User: What is the target here? Its sequence is MDEMEPGEKGEIIKIDAKEDFCDRMAAVGLEEKVSVVCVGKSPWGNPSAYGVCGAVIAFRNEDVHNIKVIV
The starting binder is an 81-residue minibinder: PSPLELRMMMLGFEAYDILERQLAAEGRSIPDKNYIFVFRPRRDKNGRPVLVIQVDIGGDKSLAERVKRELEALAAEIMNQ

The two are predicted to dock like this:
């Protein structure tokens, strides 16, 4: 997920993270089969912002590195 | 992206700066934790646009509330433009 470029749209196919973080992400609507769009990246490339179901969520690249998306 | 999405993006980046500053004021560095900052556009009872902000820093409710409060103040300035 952190490899997405600004404007790219993808679908989450796997979240390979610790169970507590998976539960916290699911609570805010980030789970398998959900569509995401990369809204943009900080000038330094970290953090990045993602559009999910009309919300924007900011993540550090290391927090979403193991989230796999199909673009 | 829409102007609203760009504003929410900028708030998301500011969230990490605010967190770092709040921790520094306590003599702390950023812990090795996962952080989630969510910005949801909603309407209040009068139909005016507002942002609902969620701050999840994996614990430390006092810190989360301070970060959220600063974000809400910044969001109010941005949404009034």
């Amino acid at each position: 997920m952190d490899e997405m470029e600004p404007g790219e749209k993808g679908e989450i196919i796997k979240i390979d993270a610790k169970e507590d973080f998976c539960d916290r992400m699911a609570a805010v609507g980030l789970e398998e089969k959900v569509s995401v769009v990369c809204v943009g990246k900080s000038p330094w490339g970290n953090p990045s912002a993602y559009g999910v179901c009309g919300a924007v969520i900011a993540f550090r690249n290391e927090d979403v590195h193991n989230i796999k998306v199909i673009v | 992206p829409s102007p609203l999405e760009l504003r929410m993006m900028m708030l998301g980046f500011e969230a990490y700066d605010i967190l770092e500053r709040q921790l520094a004021a306590e003599g702390r560095s950023i812990p090795d934790k996962n952080y989630i900052f969510v910005f949801r556009p909603r309407r209040d009872k009068n139909g005016r646009p507002v942002l609902v902000i969620q701050v999840d820093i994996g614990g430390d409710k006092s810190l989360a509330e301070r970060v959220k409060r600063e974000l809400e103040a910044l969001a109010a300035e941005i949404m009034n433009q």

Advisor: The target is a ferrous iron transporter FeoA-like domain-containing protein from Anaerostipes, possibly one domain of it. Everything below, structures and outcomes alike, is computed; no experiment has tested any of it.

User: What does the site look like?

Advisor: It has a greasy side and a charged side. Target V28, V39, V56, I57, A58 and F59 offer hydrophobic surface, while target K18, D20, R24, R60 and D63 put both charges close together. In the starting pose, binder helix 1 lies over target V39, V56 and P47. The binder strand from I36 to P41 pairs with the target strand, with backbone hydrogen bonds from F37 to A58 and from F39 to V56. The binder loop before that strand sits among the charges.

User: Trial 1 makes N34E, in that loop, and V38I, in the strand. What happens?

Advisor: The pair is predicted to improve binding, so E34 and I38 enter the template. N34 touches target F21 and D63 and hydrogen-bonds to D63. E34 keeps both contacts but swaps that bond for a salt bridge with target R24, although target D20 is an acid nearby. I38 adds target A55 to V28 and I57. Glutamate's negative charge probably suits R24, but the two changes aren't separated.

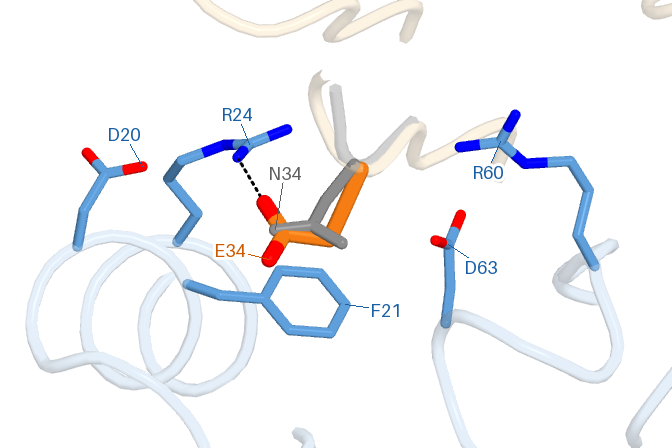
Close-up of N34E, with the old side chain gray, the new one orange, and target D20, F21, R24, R60 and D63 blue. Only one of the repeated predictions is pictured each time, with dashes for its possible hydrogen bonds; the text goes by what most predictions agree on, which may be fewer bonds.

User: Trial 2 makes K33R in the loop and I38L in the strand. Does either matter?

Advisor: Together they bring no clear predicted change, and the template keeps K33 and I38. K33 has a salt bridge with target D20 that R33 lacks, while the backbone hydrogen bond to target R60 stays. L38 touches the same V28, A55 and I57 as I38, plausibly because the two side chains are alike in size and greasiness.

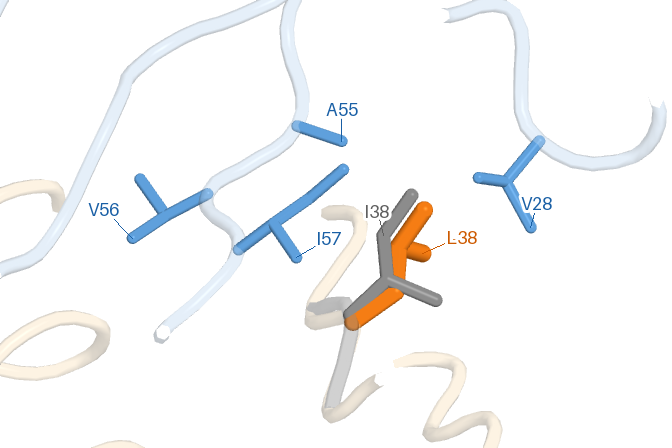
Close-up of I38L beside target V28, A55, V56 and I57.

User: Trial 3 makes P31E and D32G, side by side in the loop. What is the result?

Advisor: The new version outperforms the template in silico, and E31 and G32 are carried forward. P31 has no steady contact with the target; E31 forms a salt bridge with target R60, despite acidic E62 close by. Position 32 touches nothing before or after. The opposite charges of E31 and R60 offer a likely reason, though any effect of G32 on the loop can't be ruled out.

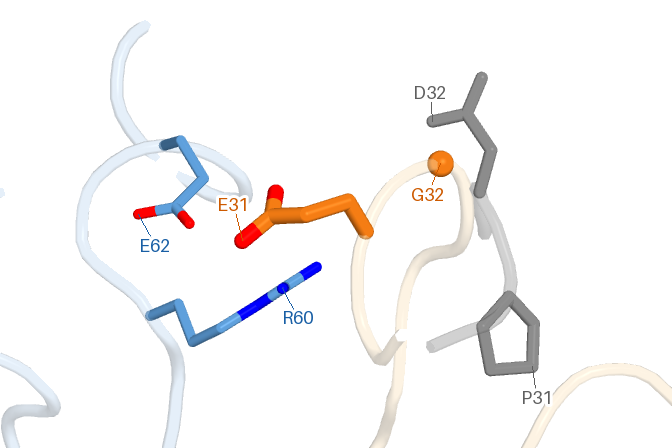
Close-up of P31E and D32G near target R60 and E62, with the old binder laid onto the new pose.

User: Trial 4 makes E34S in the loop and Q54H in strand 2. Is the acid at 34 needed?

Advisor: Predicted binding stays level, so the template is unchanged. E34 touches target F21 and D63; S34 keeps F21 and hydrogen-bonds to D63. The backbone bond from position 34 to target R24 survives. H54 now rests against target V28, which Q54 hardly reaches. Serine's polarity may partly stand in for the charge, with H54 possibly helping.

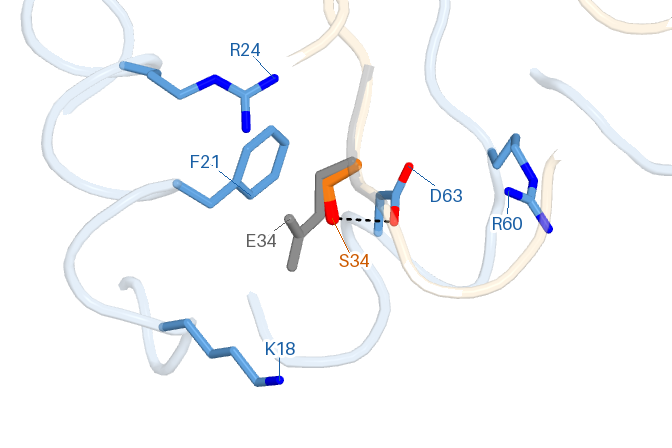
Close-up of E34S near target K18, F21, R24, R60 and D63.

User: Trial 5 makes E34R in the loop and R40D in the strand. What does reversing both charges do?

Advisor: It is predicted to impair binding, and the template stands. R34 keeps the contacts of E34 and gains a salt bridge with target D63. D40, however, loses the hydrogen bond that R40's side chain makes to the backbone of target V28, and touches A55 instead. That lost bond may contribute, but the pair doesn't prove it.

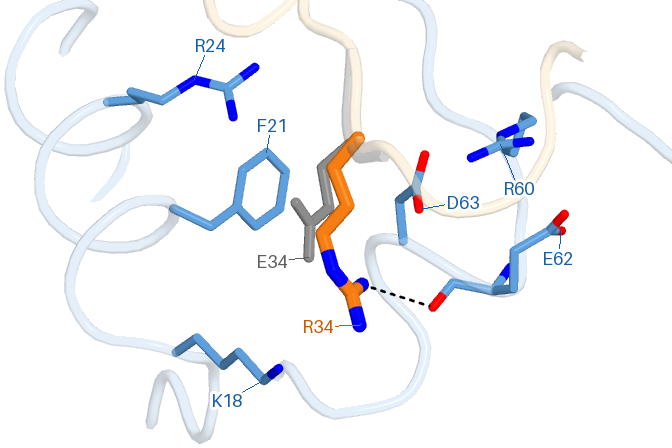
Close-up of E34R near target K18, F21, R24, R60, E62 and D63.

User: Trial 6 makes E31F and E34K, both in the loop. How does that compare?

Advisor: It is a predicted tie, so E31 and E34 remain. F31 gives up the salt bridge with target R60 and hardly reaches it. K34 keeps target F21 and D63 in contact and adds a salt bridge with D63. One charge pairing may be making up for the other.

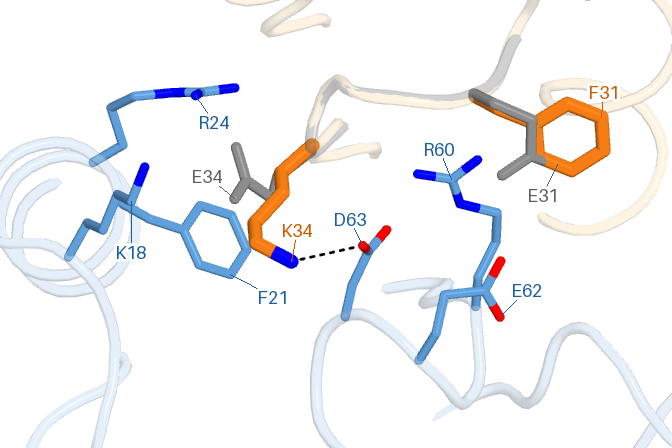
Close-up of E34K and E31F near target K18, F21, R24, R60, E62 and D63.

User: Trial 7 makes E31P in the loop and I38V in the strand, restoring two starting residues. Does the template lose anything?

Advisor: Yes, there is a predicted loss, and both changes are dropped. P31 has no steady target contact, so the salt bridge with R60 disappears. V38 still touches target V28 and I57 but no longer A55. Proline carries no charge to pair with R60, a likely part of the loss, though the smaller V38 could also share in it.

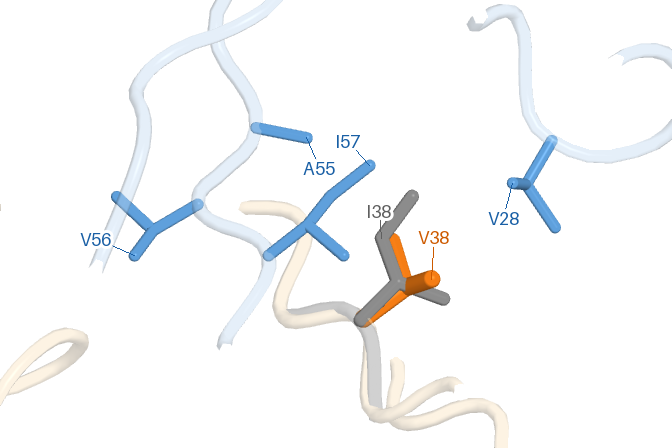
Close-up of I38V beside target V28, A55, V56 and I57.

User: Trial 8 makes E34R in the loop and I36M at the start of the strand. What now?

Advisor: The predictions show no meaningful difference, and the template is kept. R34 pairs with target D63 and also hydrogen-bonds to the backbone of target E62. M36 holds on to target F21, R24, M25 and F59 and adds V28. Methionine is also hydrophobic and of similar bulk, which probably lets it fill the same place.

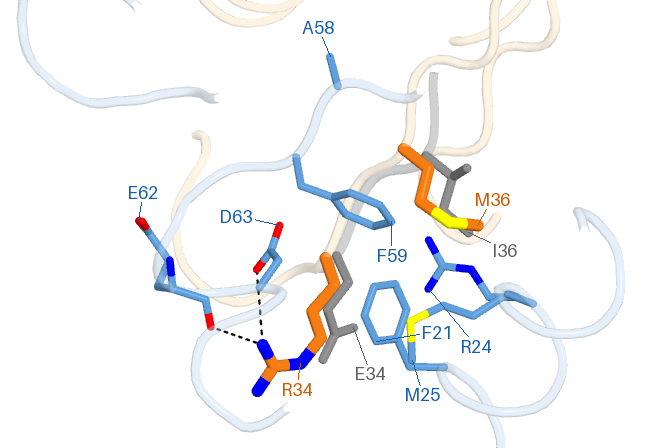
Close-up of I36M and E34R near target F21, R24, M25, A58, F59, E62 and D63.

User: Trial 9 makes G12S and F13K, neighbors in helix 1. Can the helix take them?

Advisor: It seems so: predicted binding is about even, though the template stays. F13 covers target K41, S42, P47, S48 and A49, while K13 keeps only P47. S12 makes only marginal contacts, as G12 does. Nearby, binder E5 gains target V39, and M9 trades V39 for K41 and S42. Those shifts may offset the lost ring, but the contacts don't settle it.

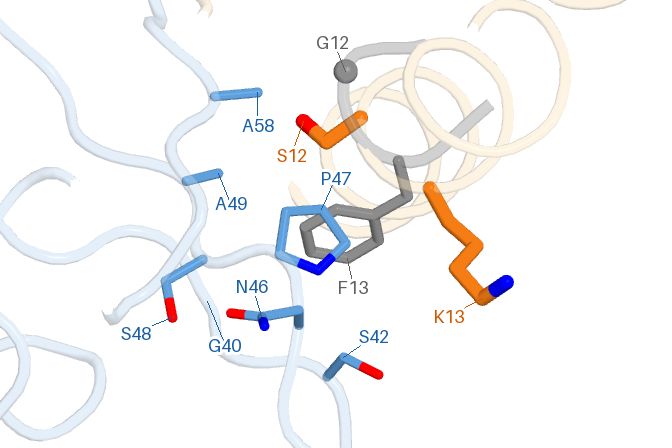
Close-up of F13K and G12S near target G40, S42, N46, P47, S48, A49 and A58.

User: Trial 10 makes E34D and Y35L, adjacent in the loop. Is a shorter acid enough?

Advisor: This pair underperforms the template in silico by a wide margin and is dropped. D34 gains a salt bridge with target R24, but loses its contact with D63 and the backbone hydrogen bond to R24. L35 still touches target R60, as Y35 does. Aspartate's shorter side chain may reach less of the site, but the loss of Y35's aromatic ring could matter as well.

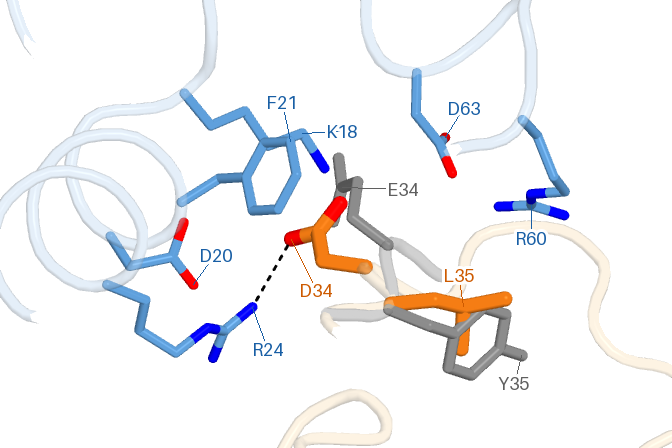
Close-up of E34D and Y35L near target K18, D20, F21, R24, R60 and D63.

User: Trial 11 makes G12K and Y16P, both in helix 1. What follows?

Advisor: A large predicted loss follows, and the template is unchanged. Y16 touches target P47, A58, F59 and R60 and hydrogen-bonds to the backbone of A58; P16 keeps only P47. K12 gains target G40 and A49, but binder M9 loses those same two. Proline fits poorly inside a helix, so Y16P is the likelier culprit, though it isn't tested alone.

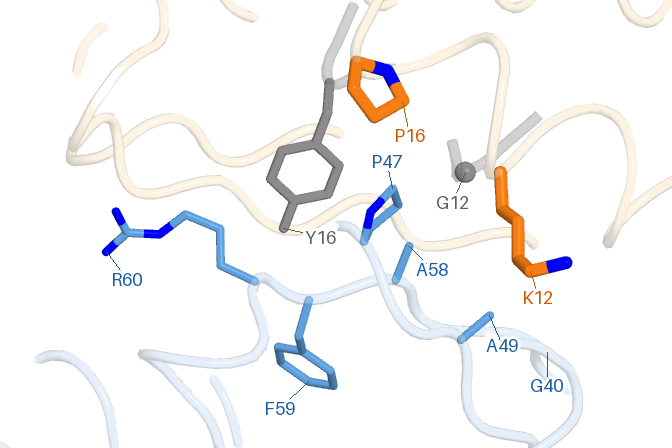
Close-up of Y16P and G12K near target G40, P47, A49, A58, F59 and R60.

User: Trial 12 makes K33Y in the loop and brings back I38V in the strand, this time with E31 in place. Does that differ?

Advisor: It does: the pair is predicted to boost binding, and Y33 and V38 join the template. The contacts don't clearly say why. Y33 only grazes target R60 and loses the backbone hydrogen bond to it, while V38 gives up A55 but keeps V28 and I57. Elsewhere, binder E5 now touches target V39 and V56, and Y16 trades its bond to A58 for contact with N46.

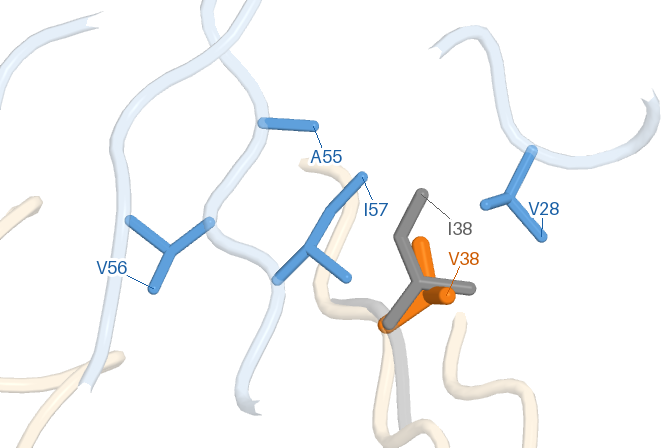
Close-up of I38V beside target V28, A55, V56 and I57.

User: Trial 13 makes E5F in helix 1 and D56W in strand 2. Do two large aromatics help?

Advisor: No, they are predicted to diminish binding, and the template keeps E5 and D56. F5 holds target V39 and V56 and adds G51 and G54. W56 still touches target R24 but loses D56's salt bridge with it, and E34 loses its own with target K18. Tryptophan has no charge to offer R24, which may outweigh the extra contacts of F5.

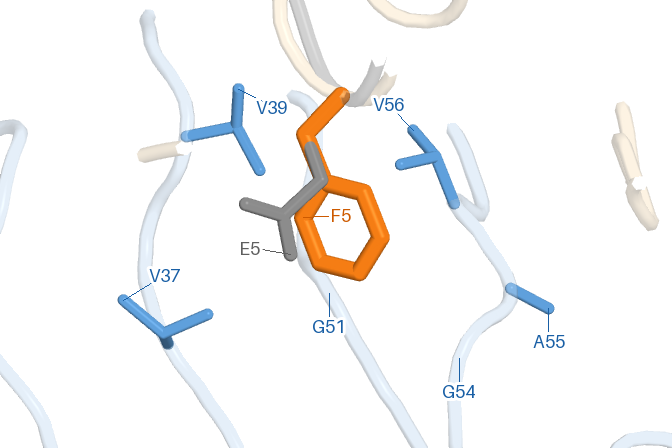
Close-up of E5F near target V37, V39, G51, G54, A55 and V56.

User: Trial 14 makes L6R in helix 1 and E34D in the loop. How does aspartate do with this partner?

Advisor: Predicted binding drops sharply, and the template stands. E34 now has salt bridges with target K18 and R24; D34 loses both, along with contact with D63, keeping F21 and the backbone bond to R24. L6 only brushes target V39, and R6 reaches nothing. The shorter acid is again a plausible cause, but a charge at position 6 may add to the harm.

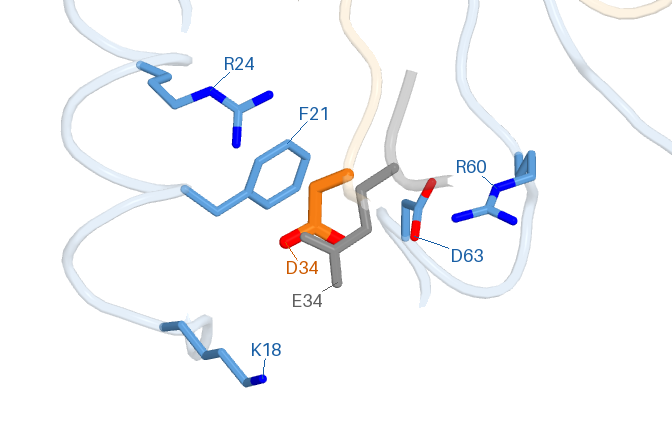
Close-up of E34D near target K18, F21, R24, R60 and D63.

User: Trial 15 makes Y16L in helix 1 and P41A at the end of the strand. Is a greasy residue at 16 sufficient?

Advisor: The pair is predicted to impair binding, so Y16 and P41 stay. Y16 touches target N46 and P47; L16 keeps P47 and picks up A58 and F59, but loses N46. A41 drops P41's contact with target G54. Leucine lacks tyrosine's polar hydroxyl, which may matter beside N46, though P41A could account for some of the loss.

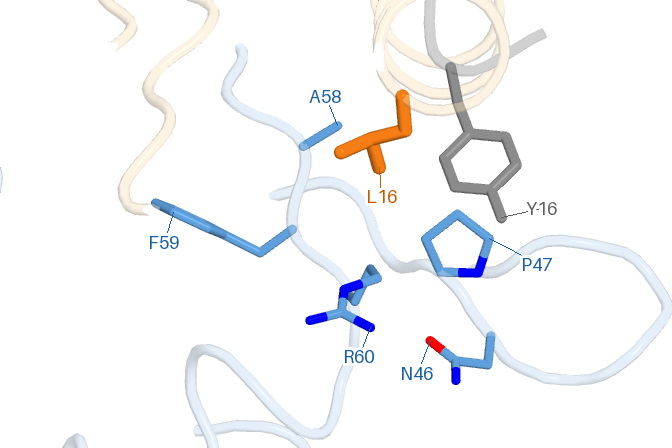
Close-up of Y16L near target N46, P47, A58, F59 and R60.

User: Trial 16 makes E34Y in the loop and F39L in the strand. Can an aromatic replace the acid?

Advisor: Not in this pairing: the predicted loss is large, and the template is kept. Y34 touches target F21 and R24 and hydrogen-bonds to R24, but the salt bridges with K18 and R24 are gone. L39 keeps the backbone pairing with target V56. Tyrosine's lack of negative charge is a likely factor, with F39L an open question.

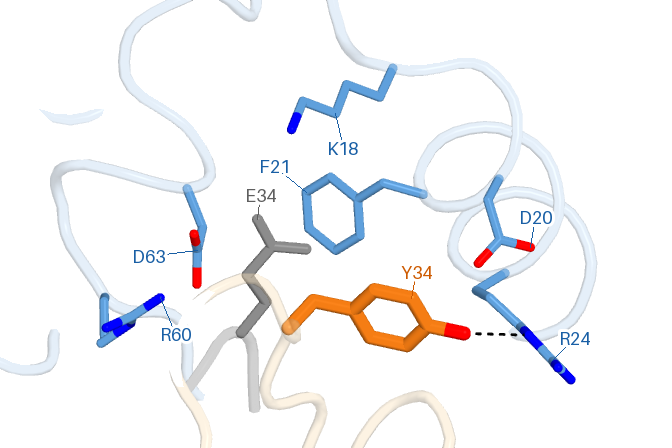
Close-up of E34Y near target K18, D20, F21, R24, R60 and D63.

User: Trial 17 makes I36V in the strand and D56G in strand 2. Both residues become smaller; what does that do?

Advisor: It is predicted to weaken binding greatly, and neither change is kept. I36 touches target F21, R24 and F59, but V36 only F59. G56 loses D56's salt bridge with R24 and hardly meets V28. Both replacements are too small to do the same work, which probably explains much of the loss, but not how it divides.

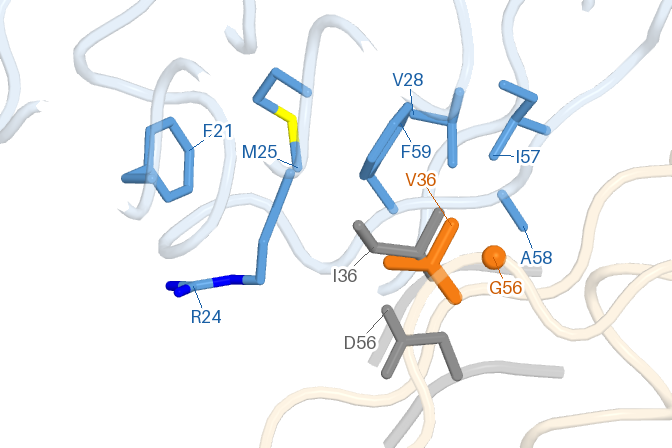
Close-up of I36V and D56G near target F21, R24, M25, V28, I57, A58 and F59.

User: Trial 18 makes F39W in the strand and Q54S in strand 2. What is the outcome?

Advisor: The variant falls far below the template in silico and is dropped. W39 keeps the backbone pairing with target V56, and S54 loses only Q54's marginal touch on V28. Elsewhere, E5 loses target V39 and Y16 loses N46. These contacts don't explain so large a drop; tryptophan's extra bulk is one possibility.

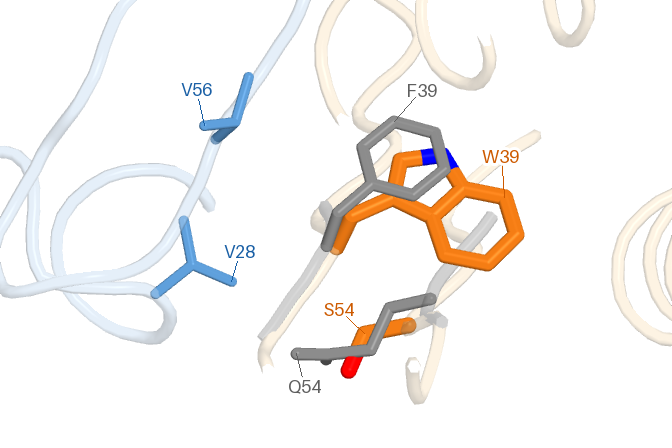
Close-up of F39W and Q54S near target V28 and V56.

User: Which design is best overall, and how does it differ from the start?

Advisor: The trial 12 design is best, with a large predicted gain over the start. It carries P31E, D32G, K33Y and N34E; position 38 is back to valine. Its sequence is PSPLELRMMMLGFEAYDILERQLAAEGRSIEGYEYIFVFRPRRDKNGRPVLVIQVDIGGDKSLAERVKRELEALAAEIMNQ

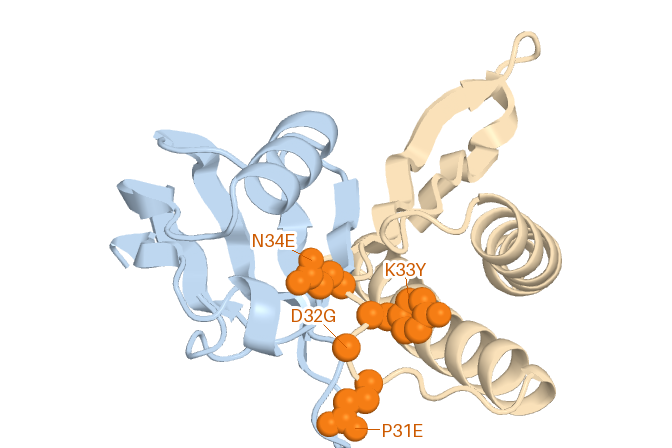
The whole final complex, with the target pale blue, the binder pale orange, and side chains that differ from the start as orange spheres.

User: What does this target want from a binder?

Advisor: The predictions favor a loop that answers the target's charges, a strand that pairs along V56 to A58, and a helix that covers V39, V56 and P47. In the loop, glutamate at 31 can meet target R60, and glutamate at 34 can meet K18 and R24. Position 34 isn't strictly acidic: serine, lysine and arginine each held level in some pairing, perhaps because D63 is also in reach. Aspartate and tyrosine there came only with large losses.

User: And the strand and helix?

Advisor: Position 36 favors a hydrophobic side chain long enough to reach F21 and R24: methionine held level, while valine came with a large loss. Position 38 accepts valine, isoleucine or leucine against V28 and I57. Phenylalanine looks best kept at 39, tyrosine at 16, and aspartate at 56, where it pairs with R24. Position 13 seems more forgiving, since lysine held level there.

User: What should be avoided?

Advisor: Proline at 16, a shortened acid at 34, the loss of the charge at 56, and leucine or tryptophan at 39. Every trial changed two residues, so each of these is a predicted tendency, not an isolated effect.